Q: What are the two sequences?

A: The target is a Rieske domain-containing protein from a Deltaproteobacteria bacterium: MSIWGSRRSASFTITGRSTSTSSAVGRRTAVPDPGPDAELRWVDVPIEIPAEGQVATFEVGDLALLLCNAAGTPYVLHDQCPHVRVSMAGALIRGTLLECPLHGGLMDVRDGSPQGMPIRRPGTCYAVRSEGDALQVAVPA

The starting binder is a nanobody: QVQLQESGGGLVQAGGSLRLSCAASGSISSDNRRTWYRQAPGKQREWVATMGPEGDPIYASSVEGRFTLSRDNAKNTVYLQMNSLKPEDTAVYYCNLYQDLDDYWGQGTQVTVSS

Here is the predicted structure of the unmutated complex.
């Protein structure tokens, strides 16, 4: 069964579903810049969407990922805190703001933007989509 | 209801300065966060800087040292002082206010930096 029901949420509705057109590194963004020759592939997310406000970890190959439920909408980030490069397993989310459990830095899960110290650099976001009853994530081929 | 009004954009030569304002009106919580984003033609929206409720600003690396956030709580206004402007800073600048799990956006102000 399709597992995530998004309540009405405003301008971030695109983050998970966009085609991978991305801006230059460091401006903000969260989705990896695919470059002119980069290839992405869609893979099934192999875990259930966690409860609202919670996260769950999973891997695709060697890529460590974090599935986030922010206000009923799933987002996928690289599972590495931008502050100290550790897993963010156990993080909590209020609205769209993820608090890293280690030092309390804040990040917006929709685009990876820093929202509270000590996080000062954006996290990496991965596009997500619904495909039938499955949630899929776009990762490098 | 919350409404935002950006102002202060314009045309400036490289090396110049501008100050953007983001004035908020309506029911503004002391826990609000103000974030500046910018979007150049044909590019994705880029995070620029965030002012949290405790007044602790964070900047994108591309603007750190050149841009400074400040806040006037009496006016519910956040300012972005932009110094040493470069042509790469050319974009529409948008202010976002986040409070109580909701976003509010201004309509944007154009900044154009000529070489």
């Amino acid at each position: 069964m399709s597992i995530w029901g998004s309540r009405r949420s405003a301008s971030f509705t695109i983050t998970g579903r966009s085609t991978s057109t991305s801006s230059a590194v460091g401006r903000r963004t969260a989705v990896p810049d695919p470059g002119p020759d980069a290839e992405l592939r869609w893979v099934d997310v192999p875990i259930e969407i966690p409860a609202e406000g919670q996260v769950a970890t999973f891997e695709v190959g060697d890529l460590a990922l974090l599935l986030c439920n922010a206000a009923g909408t799933p987002y996928v980030l690289h599972d590495q805190c931008p502050h100290v490069r550790v897993s963010m397993a156990g993080a909590l989310i209020r609205g769209t703001l993820l608090e890293c459990p280690l030092h309390g830095g804040l990040m917006d899960v929709r685009d990876g933007s820093p929202q509270g110290m000590p996080i000062r650099r954006p996290g990496t976001c991965y596009a997500v989509r619904s495909e039938g009853d499955a949630l899929q994530v776009a990762v490098p081929a | 209801q919350v409404q935002l009004q950006e102002s202060g954009g314009g045309l400036v030569q490289a090396g110049g300065s501008l100050r953007l304002s983001c004035a908020a009106s309506g029911s503004i919580s002391s826990d609000n966060r103000r974030t500046w984003y910018r979007q150049a033609p044909g590019k994705q929206r880029e995070w620029v800087a965030t002012m949290g409720p405790e007044g602790d600003p964070i900047y994108a690396s591309s603007v750190e040292g050149r841009f400074t956030l400040s806040r006037d709580n009496a006016k519910n206004t956040v300012y972005l002082q932009m110094n040493s402007l470069k042509p790469e800073d050319t974009a529409v600048y948008y202010c976002n206010l986040y409070q109580d799990l909701d976003d509010y956006w201004g309509q944007g102000t154009q900044v154009t930096v000529s070489s």

Q: Where do they meet?

A: Numbering runs sequentially along each chain, without an antibody scheme. The binder's CDR1, CDR2 and framework lie against the target's S113–R120 loop, while CDR3 reaches the target's R94–L97 stretch and R110. All structures and binding outcomes here are computed predictions, not measurements.

Q: Do R33I and D56E weaken the predicted interaction?

A: Yes, greatly. In CDR1, R33 rests on target L97 and hydrogen-bonds to the backbone of target Q115, a bond isoleucine's side chain cannot make. D56, in CDR2, only grazes target M117. The mutant has no reliable pose, and the edits' effects cannot be separated.

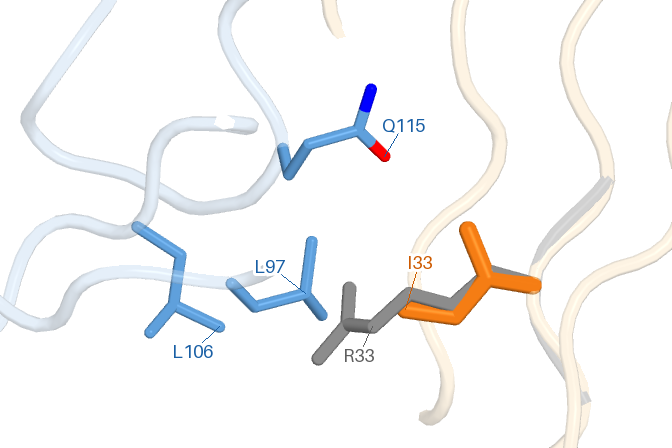
R33I on the earlier pose near target L97, L106 and Q115, with the old side chain gray, the new orange and target residues blue. Dashes in these pictures mark polar contacts in a single prediction; some don't hold up in repeat predictions, and the text doesn't count them.

Q: Does R33N compromise predicted binding relative to the current lead?

A: Yes, severely, and no convincing pose emerges. Asparagine can donate hydrogen bonds, so arginine's reach or charge probably matters beside target L97 and Q115.

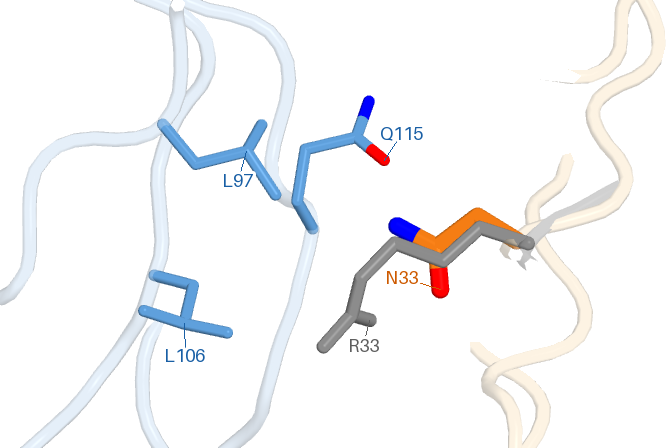
R33N on the earlier pose, with target L97, L106 and Q115.

Q: Tell me what L101T and Y104F do to predicted affinity.

A: They raise it sharply, making this mutant the current lead. Both are in CDR3. The smaller, polar T101 contacts target R94 and G95 as leucine did, and neither residue at 104 has a lasting contact. The pose shifts and binder Y98 gains another hydrogen bond to target T96, which may help, though neither edit can be credited alone.

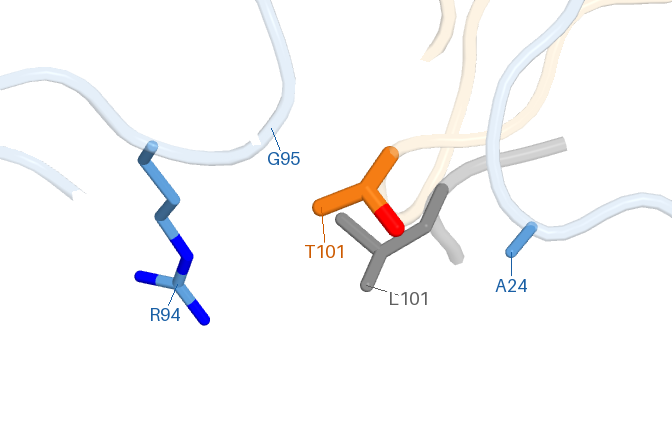
L101T with target A24, R94 and G95.

Q: Do R33Q and I58L weaken the modelled interaction?

A: Yes, greatly, leaving no dependable pose. Glutamine lacks the length and charge R33 brings to target L97 and Q115. Leucine moves the branch point of I58, a CDR2 residue nestled against target P114, G116, M117 and R120. Either could be responsible.

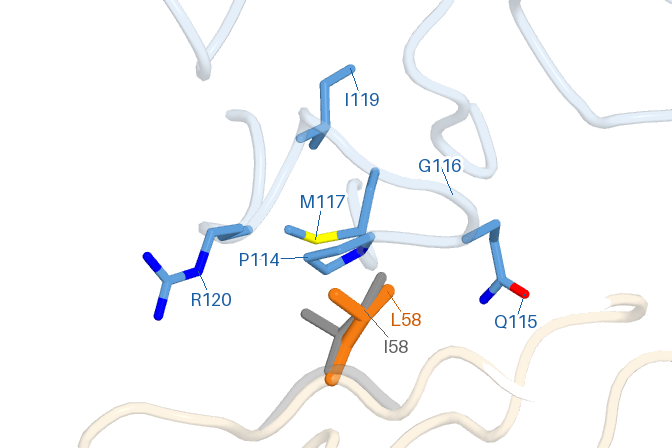
I58L on the earlier pose, with target P114–M117, I119 and R120.

Q: Do T35R and D56Y compromise predicted binding?

A: No, they improve it, and both are carried forward. In CDR1, T35 only brushes target R28 and Q115. R35 forms a salt bridge with target D108 and both contacts and hydrogen-bonds to Q115, plausibly outweighing repulsion from target R110 nearby. Y56 skims target M117, as aspartate did.

As the pose shifts, binder T50 trades a hydrogen bond to the target's P114 backbone for one to Q115, and binder Y37 loses its bond to target D111. The contacts point to R35, but it is not tested alone.

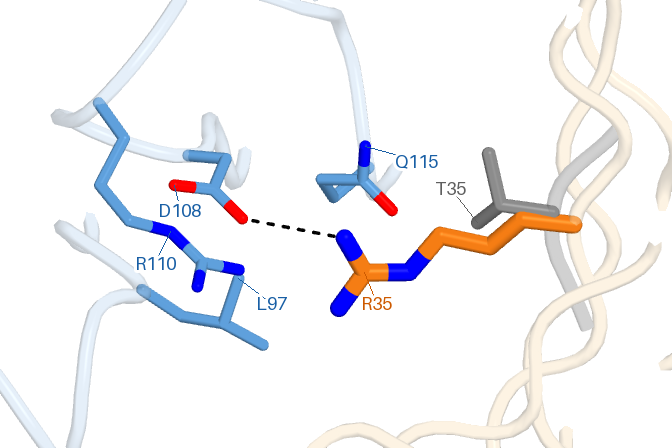
T35R with target L97, D108, R110 and Q115, the old binder laid onto the new pose.

Q: Tell me what R35T and I58L do to expected affinity.

A: They lower it steeply, with no trustworthy pose. Threonine cannot keep the salt bridge to target D108, and leucine reshapes the side chain lying along target P114–M117. I58L again has a partner, so its own cost is unclear.

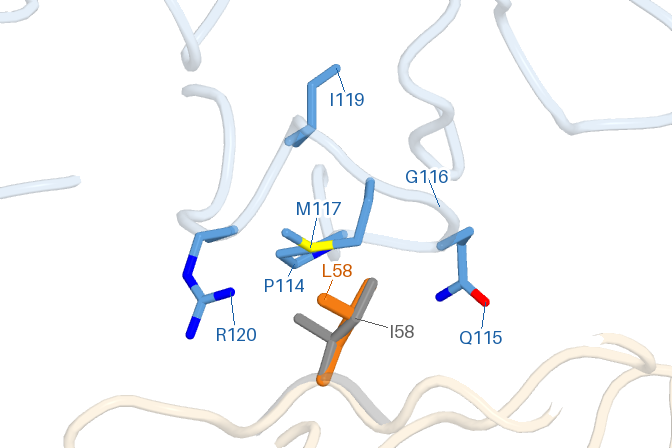
I58L on the earlier pose, beside target P114–M117, I119 and R120.

Q: Does G52A weaken the predicted interaction?

A: No, the interaction tightens, and this becomes the current lead. In CDR2, G52 has no consistent contact, while alanine lightly touches target Q115. The pose adjusts and binder Y56 gains a hydrogen bond to the target's M117 backbone, although R35 loses packing against Q115 and I58 against M117. Alanine may steady the loop by restricting its backbone.

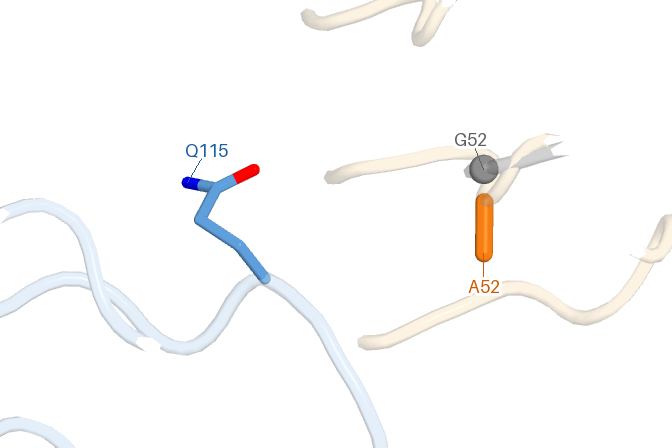
G52A with target Q115, the old binder laid onto the new pose.

Q: Do I58Y and Y59W compromise modelled binding?

A: Yes, they do. Y58 extends isoleucine's contacts with target P114–G116 to M117 and R120, and hydrogen-bonds to the M117 backbone. Its CDR2 neighbour W59 loses tyrosine's faint touch on R120. In the shifted pose, binder R35 and Y56 lose their hydrogen bonds to target Q115 and M117, so the added bulk may disrupt more than it supplies.

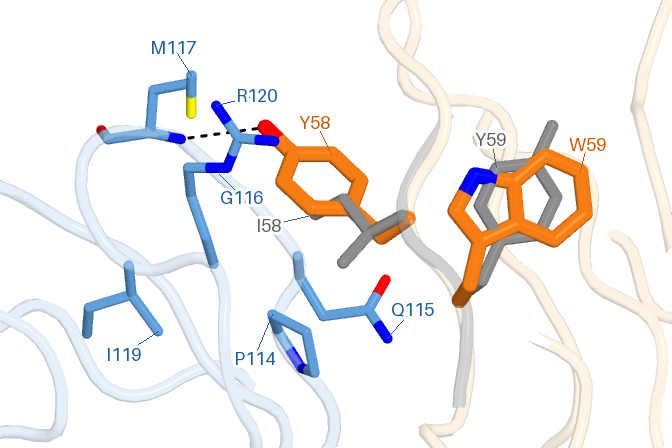
I58Y and Y59W with target P114–M117, I119 and R120, the old binder laid onto the new pose.

Q: Tell me what Y56H and Y59R do to predicted affinity.

A: They lower it greatly. Y56 lies against target G116 and M117 and bonds to the M117 backbone, whereas the shorter histidine only grazes M117. R59 brushes target R120 as tyrosine did, but brings a like charge. The pose moves, and either change could contribute.

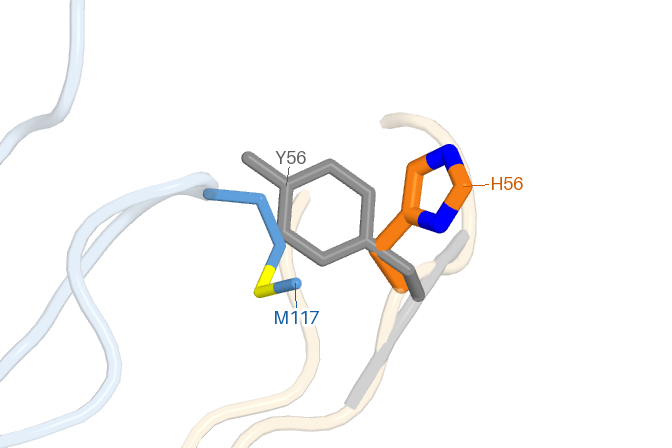
Y56H with target M117, the old binder laid onto the new pose.

Q: Do Y56F and I58R weaken the computed interaction?

A: Yes, by a wide margin. F56, lacking the hydroxyl, still contacts target M117 but loses the backbone bond and G116. R58 keeps target P114, gains M117 and bonds to the I119 backbone, yet gives up Q115 and G116. With the pose shifted, the new contacts apparently do not repay the losses.

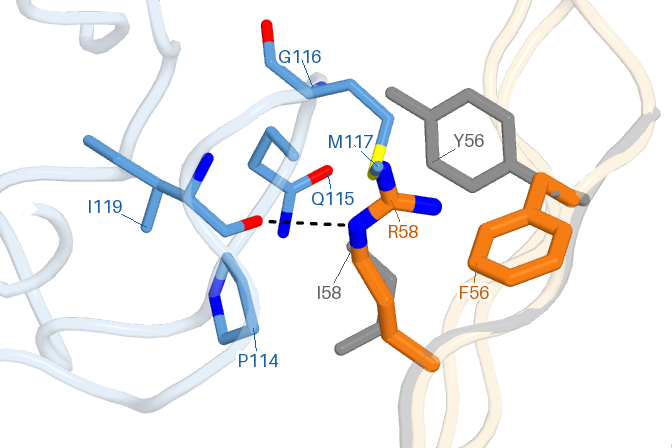
I58R and Y56F with target P114–M117 and I119, the old binder laid onto the new pose.

Q: Do R35K and Y98R compromise predicted binding?

A: Yes, badly, and no reliable pose is found. Lysine keeps the charge that pairs with target D108 but has fewer hydrogen-bonding options. Y98R removes the CDR3 tyrosine that bonds to target T96 and rests on L97, adding positive charge to an arginine-rich site. Their separate costs are unknown.

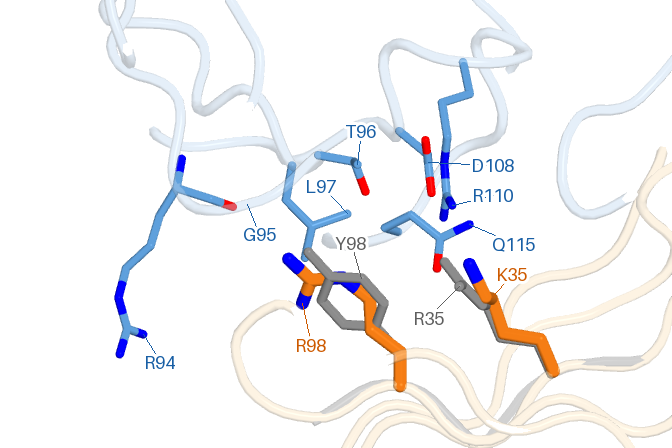
Y98R and R35K on the earlier pose, with target R94–L97, D108, R110 and Q115.

Q: Tell me what I58M and D103E do to modelled affinity.

A: They lower it sharply. The flexible M58 keeps target P114 and Q115 but loses G116. In CDR3, E103 preserves aspartate's salt bridge with target R110. The pose shifts, costing binder Y56 its bond to M117 and Y98 one bond to T96. Side-chain shape seems to matter even with charge conserved.

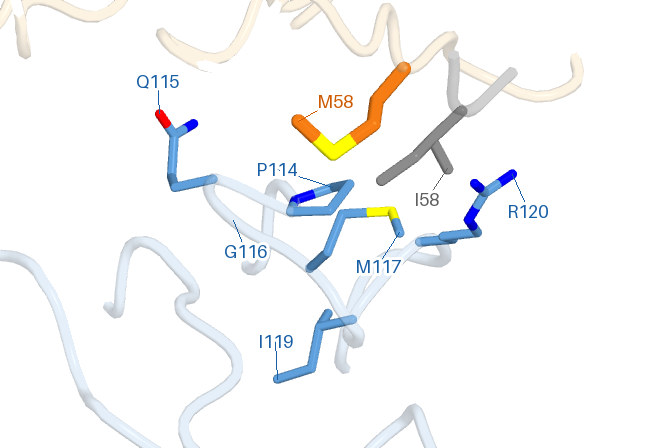
I58M with target P114–M117, I119 and R120.

Q: Does D103N weaken the predicted interaction?

A: Yes, greatly, and no credible pose remains. Asparagine is about aspartate's size but neutral, so the lost salt bridge with target R110 is the likely cause.

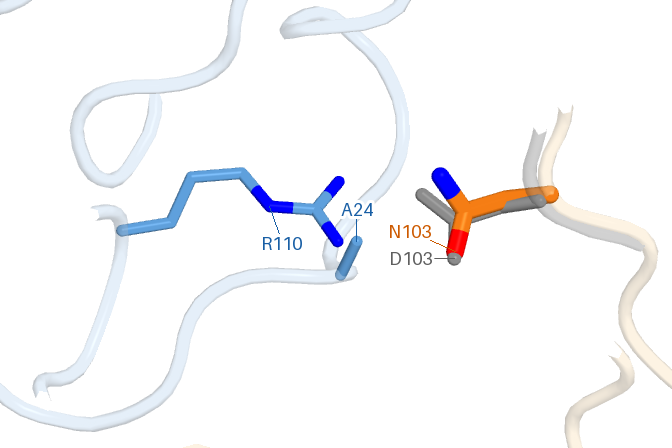
D103N on the earlier pose, with target A24 and R110.

Q: Do R33Y and D103V compromise expected binding?

A: Yes, severely, without a dependable pose. Tyrosine replaces the arginine bonded to the target's Q115 backbone, and valine cannot pair with target R110. Either loss might suffice.

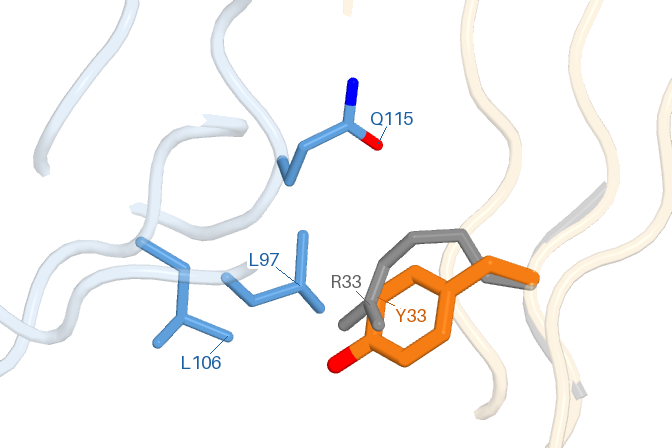
R33Y on the earlier pose, with target L97, L106 and Q115.

Q: Tell me what R33L and D103M do to predicted affinity.

A: They lower it steeply, and the pose is uncertain. Leucine might suit target L97, but these two nonpolar side chains cannot replace the bond to the target's Q115 backbone or the salt bridge to R110.

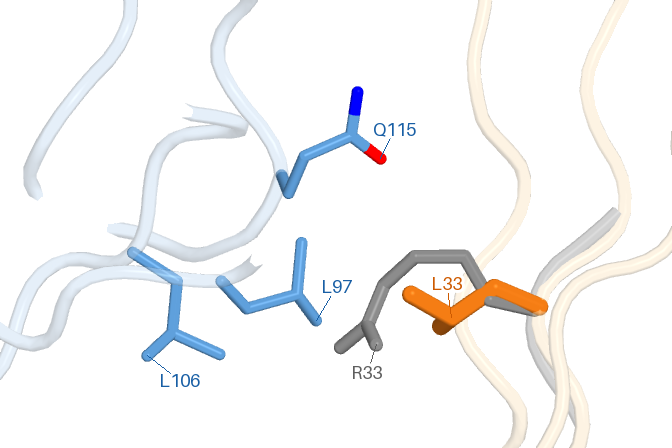
R33L on the earlier pose, with target L97, L106 and Q115.

Q: Do R33Y and R35K weaken the modelled interaction?

A: Yes, greatly. In a shifted pose, Y33 still contacts target L97 and Q115, and K35 still pairs with target D108 near R110. Both lose their hydrogen bonds to Q115, however, which suggests that packing and charge alone are insufficient.

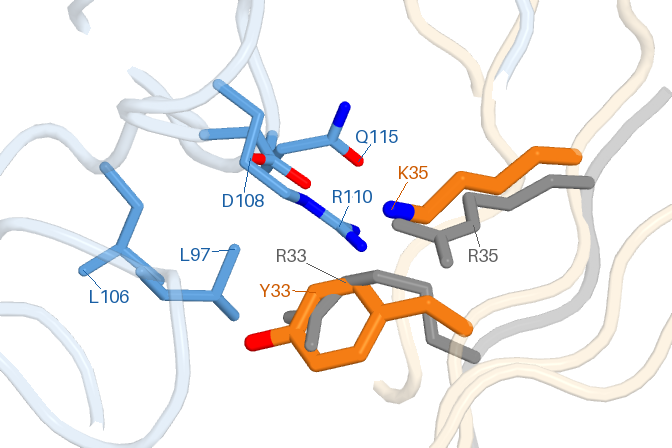
R35K and R33Y with target L97, L106, D108, R110 and Q115.

Q: Which design is best overall?

A: The one carrying T35R, G52A, D56Y, L101T and Y104F, which has a confidently modelled interface and is predicted to bind far better than the start: QVQLQESGGGLVQAGGSLRLSCAASGSISSDNRRRWYRQAPGKQREWVATMAPEGYPIYASSVEGRFTLSRDNAKNTVYLQMNSLKPEDTAVYYCNLYQDTDDFWGQGTQVTVSS

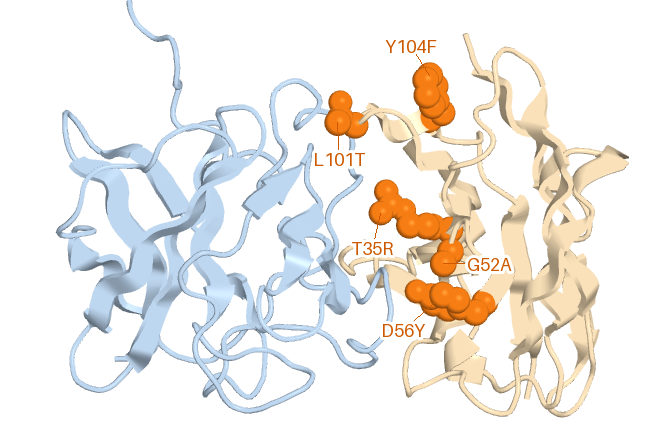
The final complex, with the target pale blue, the binder pale orange and side chains that differ from the start as orange spheres.

Q: What does this target want from a binder?

A: The predictions favor hydrogen bonds to target Q115 from binder R33, R35 and T50, alongside two salt bridges: binder R35 to target D108 and binder D103 to target R110. In CDR2, they favor alanine over glycine at 52, tyrosine at 56 for the target's M117 backbone, and isoleucine at 58 against target P114–G116. In CDR3, they favor Y98 against target T96 and L97, with T101 and F104 as a pair.

They argue most directly against shortening R33 to asparagine or neutralizing D103. They also disfavor replacing R35, Y56, I58 or Y98, even with similar side chains, though that evidence comes from paired edits. Extra contacts seem to be a poor trade when they cost the existing hydrogen bonds.